A protein surface that mixes exposed hydrophobic side chains with amides, charges and open loop backbone poses a chemical problem. A binder has to cover the greasy parts without stripping water from polar groups that it cannot pair. The site here is such a surface, made of strands and loops on a putative Crp/Fnr family transcriptional regulator from Filomicrobium, and the binder is a nanobody. Every structure and binding outcome below is a computed prediction, and none comes from an experiment.

Target sequence: MYFDFDHMERLGARSHSFDAGEKIFLQNEHGNVLYVVRTGRVEVITFGKVLEKVGANGIVGEIAFVDGGPRSAAALASEKTDVMVLDKDAFSAIIREDPDFALHVMRVMAERLRRLNLVGHH

Starting nanobody: QVKLEESGGGLVQAGGSLRLSCAASGRTSSIHKMGWFRQTPGKERELVAAILLGSGITHYADSVKGRFTISRDNAKSTVYLQMNSLKPEDTAVYYCAADDAELLKAYWGPGTQVTVSS

In silico complex, binder last:
Amino acid sequence: MYFDFDHMERLGARSHSFDAGEKIFLQNEHGNVLYVVRTGRVEVITFGKVLEKVGANGIVGEIAFVDGGPRSAAALASEKTDVMVLDKDAFSAIIREDPDFALHVMRVMAERLRRLNLVGHH
Amino acid sequence: QVKLEESGGGLVQAGGSLRLSCAASGRTSSIHKMGWFRQTPGKERELVAAILLGSGITHYADSVKGRFTISRDNAKSTVYLQMNSLKPEDTAVYYCAADDAELLKAYWGPGTQVTVSS
């Protein structure tokens, strides 16, 4: 799935950059935004183990964003990474204009639910 | 640096119960999640249960759902694993783990043996 990031920005998504090693989201806080990777790479980490590596057009933070619960894993920029940040209002505006975005988020969630592991293997 | 100390392991008959405790000490302010792993010889450590310390949301391995309960006492910096309806397959070394959100690393306890006799 490829995204029109300029269009997302016009609909209320915000761009943000992270340096290599910078944390994107942490901790036991509730997530109120989701992230779409524009360039770079994000690692999802729990108990010190990388669960997933997410590149361009990938999505992170969607589970806590959708269910209102806390982040159960950390996300780290493993290299310089640019993202689009979507709050609820931007997400709603985007899916009204492009319902295929909503289907893509649902597909990512379904794939991750089959593989979701709050803790890694050691 | 964080130190974890487990207690409550031992020998129990199948169908019995045990309660494991894990006390965390040291610089615990960045610990956002704690949990229990177990390991049998020749296998990797596997997740048993985890709890988010802020919200109390829990997660369980399928093999223990309905039998084990993880809980927390944030005032004591302690998590517990109540293990009911124990089976011989639950025999393992149980390790407490703490997940540090700032350092993105895990701290591990030394482990406690649980042995379930048939």

Numbering runs sequentially along each chain and follows no antibody scheme. At the start, binder residues K33, F37, A50, A97, D99 and A106 surround the target's F47, while binder L104 rests against target K23 and L76. Edits always refer to the binder. Each design is built on and compared with the template, the best sequence so far.

## Design 1

H59L/D99I underperforms the starting template in silico, and no reliable pose emerges. In the template, CDR3 residue D99 hydrogen-bonds to target T46 and to the backbone of F47, whose side chain it also touches. Isoleucine cannot offer those side-chain bonds. H59, in CDR2, has no stable target contact, so position 99 is the likelier cause.

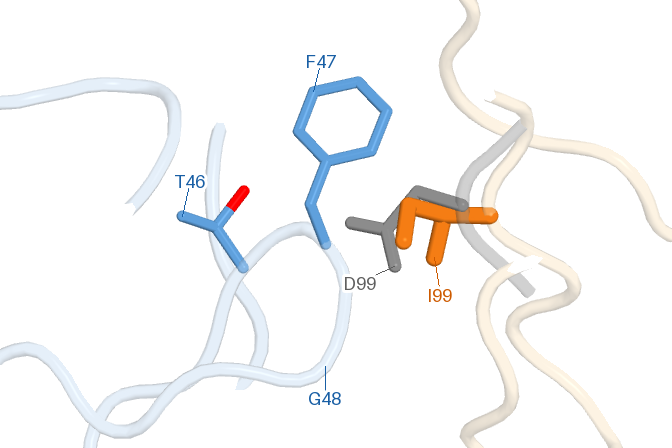
D99I overlaid on the template's pose near target T46, F47 and G48, with the old side chain gray, the new one orange and the target's residues blue. Throughout, dashed lines are the polar contacts of just the one model drawn; the text goes by what most predictions agree on, which may be fewer bonds.

## Design 2

A97S/D99E also underperforms, and its placement is uncertain. Both CDR3 positions touch target F47 in the template. Serine brings a hydroxyl to a nonpolar contact, while glutamate keeps the charge but carries it one carbon farther out. Either could disturb a close fit around the ring.

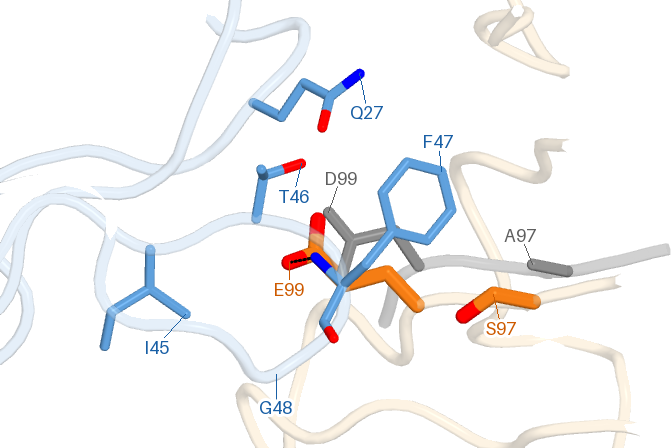
A97S/D99E with target Q27, I45, T46, F47 and G48.

## Design 3

With L53F/D99N, the design underperforms in silico and has no dependable pose. Binder L53, in CDR2, only grazes target N28, leaving little contact for a ring to build on. Asparagine keeps aspartate's shape but swaps an acceptor oxygen for a donor group, which may spoil the bonds to T46 and the F47 backbone.

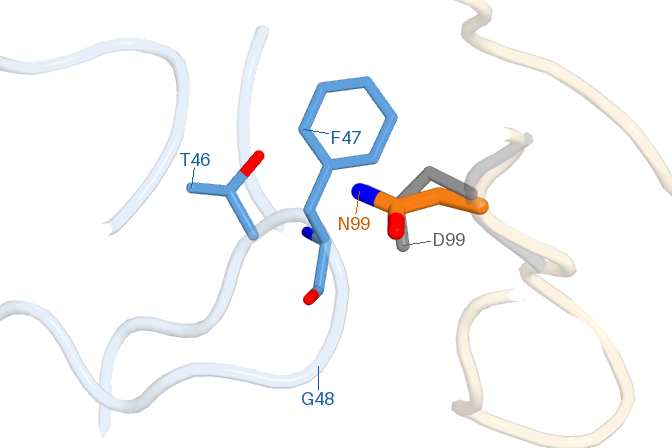
D99N set onto the template's pose beside target T46, F47 and G48.

## Design 4

The pair K33E/L53D underperforms the template, with no settled binding mode. K33, in CDR1, hydrogen-bonds to target T46 and lies against F47. Glutamate shortens that side chain and reverses its charge, and D53 adds another carboxylate near target N28. The cost of taking these acids out of water may go unrepaid.

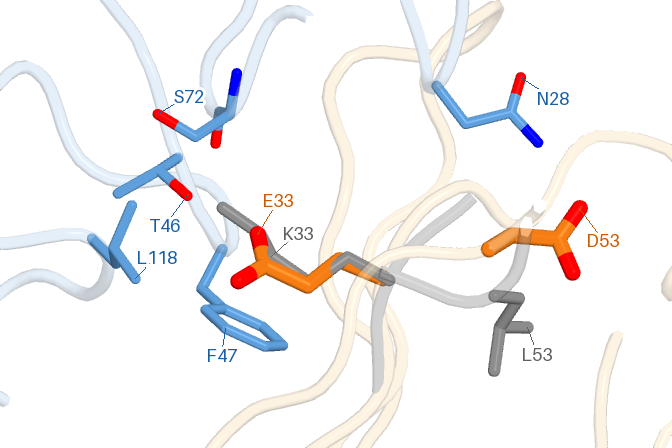
K33E/L53D placed on the template's pose among target N28, T46, F47 and S72.

## Design 5

G35T/A98M underperforms in silico, and its position on the target is unresolved. G35 in CDR1 and A98 in CDR3 each just brush target F47. A faint contact need not mean spare room: larger side chains could crowd the ring or the nanobody's own core.

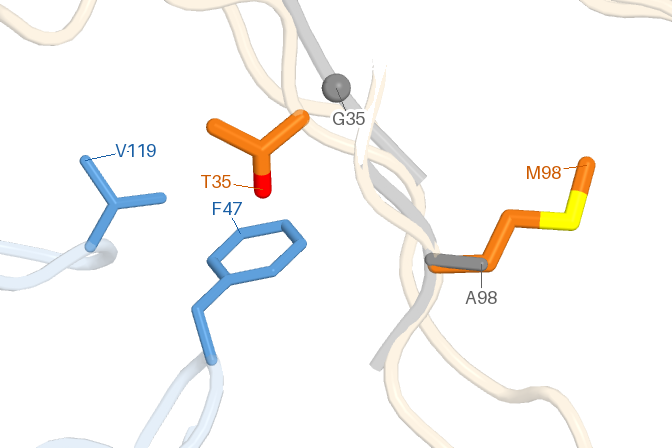
G35T/A98M superimposed on the template's pose with target F47 and V119.

## Design 6

Making H59Y/A106F gives a design that underperforms and cannot be placed with confidence. H59 has no lasting contact to lose, whereas A106 in CDR3 sits against target F47. Aromatic rings can pair well, but a phenyl ring replacing a methyl group may take the space that F47 needs.

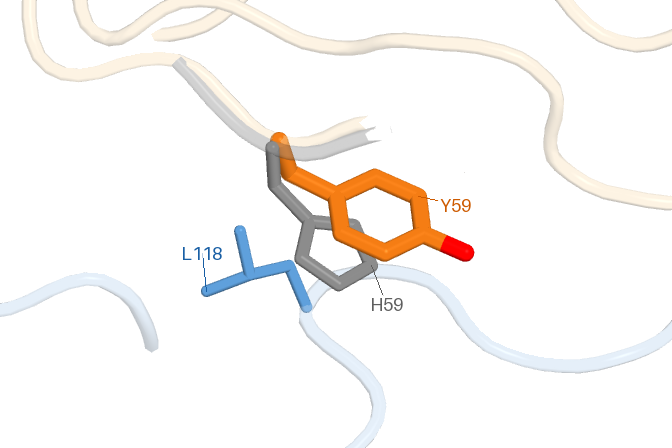
H59Y overlaid on the template's pose near target L118.

## Design 7

S55Y/D99I underperforms too, again without a trustworthy pose. S55, in CDR2, skims target P70, a plausible stacking partner for tyrosine. Any such benefit could be masked by I99, which removes the carboxylate that bonds to target T46 and the F47 backbone. The starting sequence is still the template.

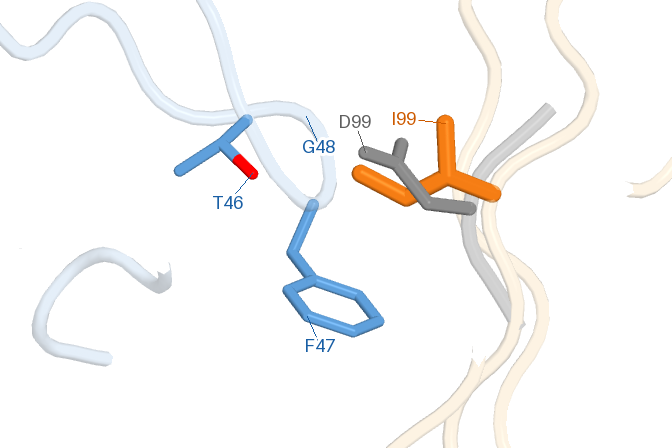
D99I laid over the template's pose next to target T46, F47 and G48.

## Design 8

K33L/L103D outperforms the template in silico. L33 gives up lysine's hydrogen bond to target T46 but keeps the contact with F47, plausibly covering the ring without burying a charge. In CDR3, D103 only grazes target K23, as leucine did, though its charge may complement that lysine.

Elsewhere, binder D99 gains a hydrogen bond to target Q27, the backbone of binder A101 bonds to K23, and framework E46 meets target H121. The credit cannot be divided, and both edits enter the template.

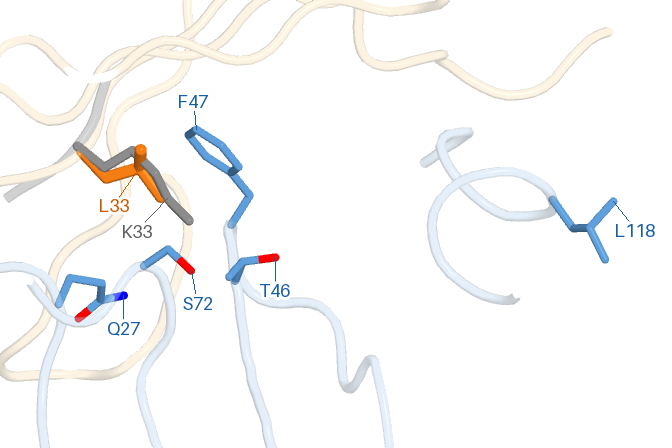
K33L with target Q27, T46, F47 and S72.

## Design 9

I57V/D99M underperforms the new template by a wide margin and yields no credible pose. Valine trims a carbon from the CDR2 side chain that leans on target P70. Methionine could preserve nonpolar contact with T46 and F47, but it is a poor substitute in D99's hydrogen bonds to Q27 and the F47 backbone.

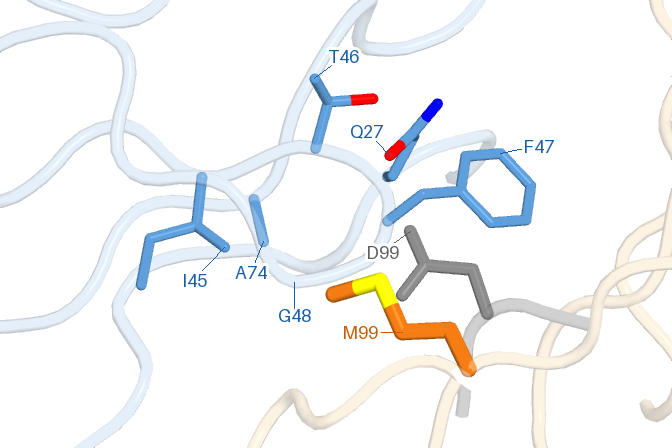
D99M among target Q27, I45, T46, F47 and G48.

## Design 10

For D99N/E102H, the result is severe underperformance in silico, with the complex poorly defined. E102, in CDR3, bonds to target K23 through its backbone, which histidine could also do in principle. However, the edits remove negative charge from a loop that faces this lysine, and N99 alters the group bonding to target Q27 and the F47 backbone.

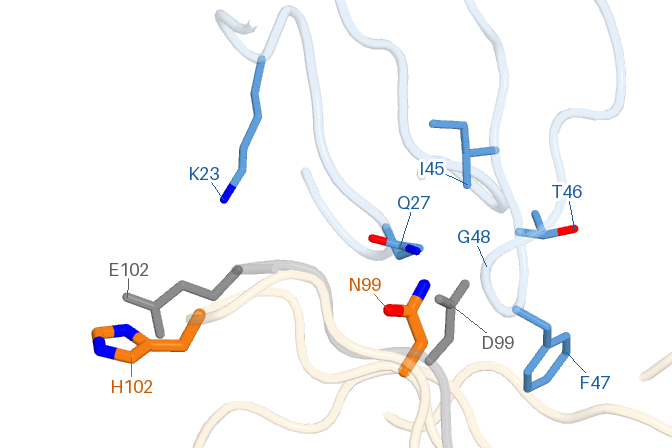
D99N/E102H set onto the template's pose with target K23, Q27, T46 and F47.

## Design 11

L33R/G54I greatly underperforms, leaving no convincing pose. Arginine puts a long, charged side chain back where leucine touches target F47. G54, in CDR2, makes only glancing contact with target N28, and isoleucine there may add unwanted bulk or restrict the loop's backbone.

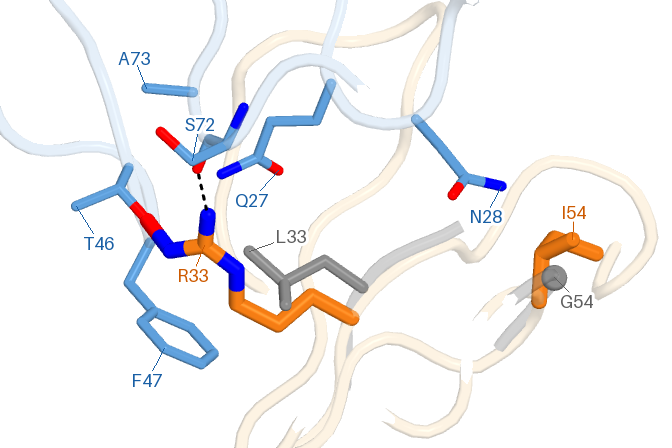
L33R/G54I near target Q27, N28, T46 and F47.

## Design 12

The CDR2 pair L52S/I57L outperforms the template in silico. L52 lies against target S72, whereas the smaller, polar S52 hydrogen-bonds to N28. I57 touches P70, and L57 keeps that contact, extends to N28 and H30, and bonds to N28 through its backbone. Together they appear to give the target's asparagine the partners it needs.

Other contacts shift as well. Binder H32 trades target N28 for L26, binder L33 reaches N28, and binder L104 gains A74. D99 loses its Q27 bond and its contact with T46. Both edits are carried forward.

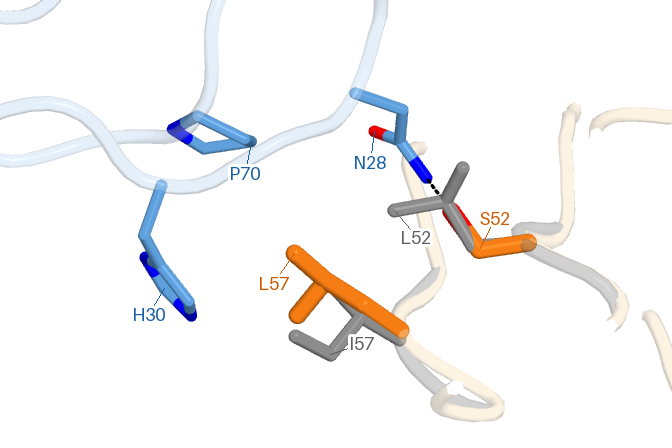
L52S/I57L with target N28, H30 and P70, the previous binder laid onto the new pose.

## Design 13

G35L/A98F heavily underperforms this template, and no pose is well supported. Both original residues lie at the very edge of contact with target F47. As in design 5, the two are enlarged together, which suggests that at least one must stay small, since greater hydrophobicity does not help.

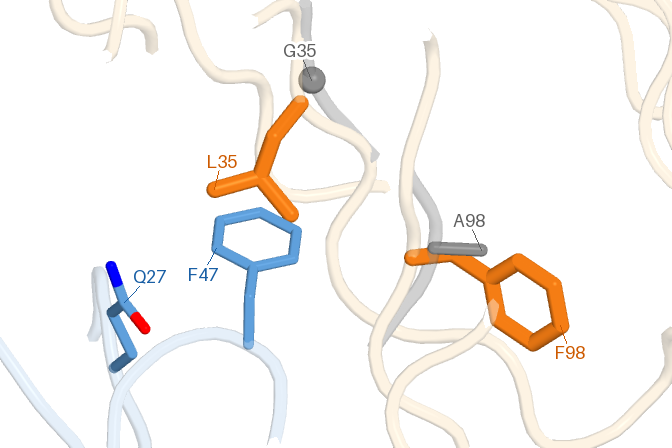
G35L/A98F placed on the template's pose beside target Q27 and F47.

## Design 14

With L33F/L57I, the design underperforms sharply in silico and lacks a clear docking arrangement. L33 now fits against target Q27, N28 and F47, where a rigid ring may be too large. Restoring I57 moves the side chain's branch next to the backbone, which could upset the bond to N28 and the contacts with H30 and P70.

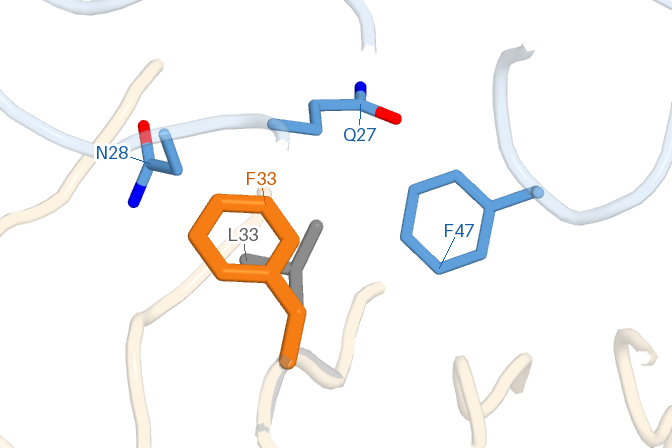
L33F superimposed on the template's pose with target Q27, N28 and F47.

## Design 15

M34I/L53V outperforms the template in silico. In CDR1, I34 only brushes target F47, just as methionine does, and neither leucine nor valine at CDR2 position 53 holds a stable contact. The contacts do not explain the gain, although the beta-branched residues might steady the neighbouring L33 and S52. Both edits join the template.

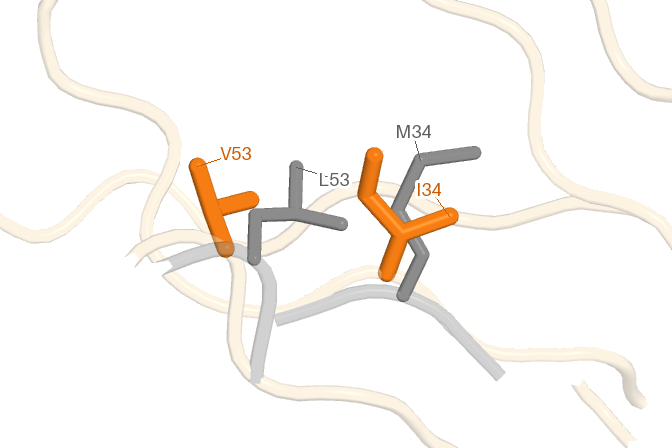
M34I/L53V, with no target residue close enough to be drawn.

## Design 16

A98R/L104P underperforms by a large margin, with no secure placement. L104, in CDR3, covers target I45, A74 and L76 and touches K23. Proline has less reach and constrains the backbone, while arginine brings bulk and charge to a position that scarcely meets target F47.

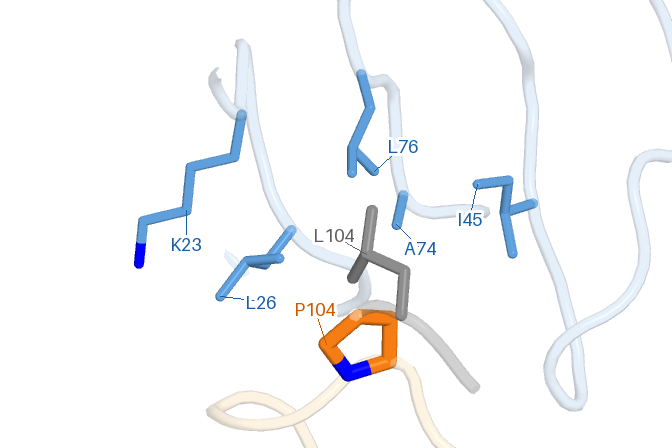
L104P with target K23, L26, I45, A74 and L76.

## Design 17

In silico, S52L/L104T strongly underperforms, and its pose remains in doubt. Returning to L52 removes the hydroxyl that bonds to target N28. Threonine is shorter and more polar than L104, so it probably covers the patch of target I45, A74 and L76 poorly. Two separate parts of the interface are altered at once.

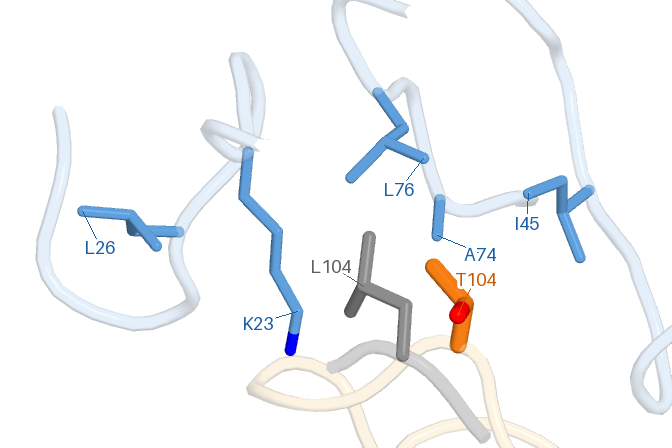
L104T facing target K23, L26, I45, A74 and L76.

## Design 18

H32L/L104F markedly underperforms and gives no reliable complex. H32, in CDR1, rests on target L26, so leucine looks chemically reasonable, but it differs in shape from the imidazole ring. F104 stays hydrophobic, yet may be too broad for the space between target K23, I45, A74 and L76. Neither edit is tested alone.

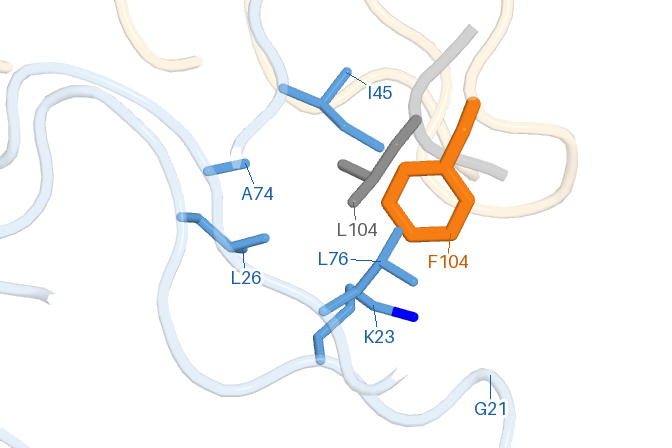
L104F alongside target K23, L26, I45, A74 and L76.

## The overall best design

Design 15 is the best overall, carrying K33L/M34I/L52S/L53V/I57L/L103D. It far outperforms the starting nanobody in silico, although its predicted interface is only moderately confident.

Final nanobody: QVKLEESGGGLVQAGGSLRLSCAASGRTSSIHLIGWFRQTPGKERELVAAISVGSGLTHYADSVKGRFTISRDNAKSTVYLQMNSLKPEDTAVYYCAADDAEDLKAYWGPGTQVTVSS

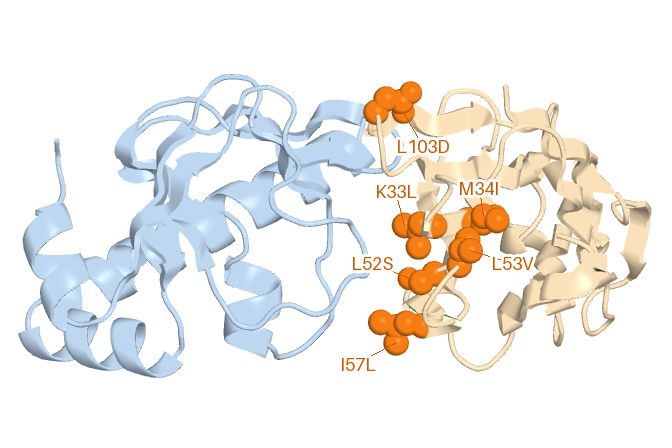
The whole final complex, with the target pale blue, the binder pale orange and the side chains that differ from the start as orange spheres.

## What this target wants

The predictions favor a snug, largely nonpolar enclosure for target F47, formed by binder L33, F37, A97, D99 and A106. Leucine appears to suit position 33, while designs introducing glutamate, arginine or phenylalanine there underperform. Aspartate is worth keeping at 99, since every design replacing it underperforms. Its hydrogen bonds are absent from the final model, however, so the reason is uncertain.

Around target N28, the models favor a small hydrogen-bonding residue, S52, together with L57, which offers its backbone to N28 and its side chain to H30 and P70. The patch of I45, A74 and L76 seems to want a medium-sized aliphatic residue, L104. At the margins, binder H32 and A101 touch target L26, the E102 backbone bonds to K23, and framework E44 forms a salt bridge with K49 and touches H122.

Because all edits come in pairs, preferences at single positions remain inferences. With that limit, the predictions favor avoiding extra bulk at binder positions 35, 98 and 106, replacements for D99, and proline, threonine or phenylalanine in place of L104.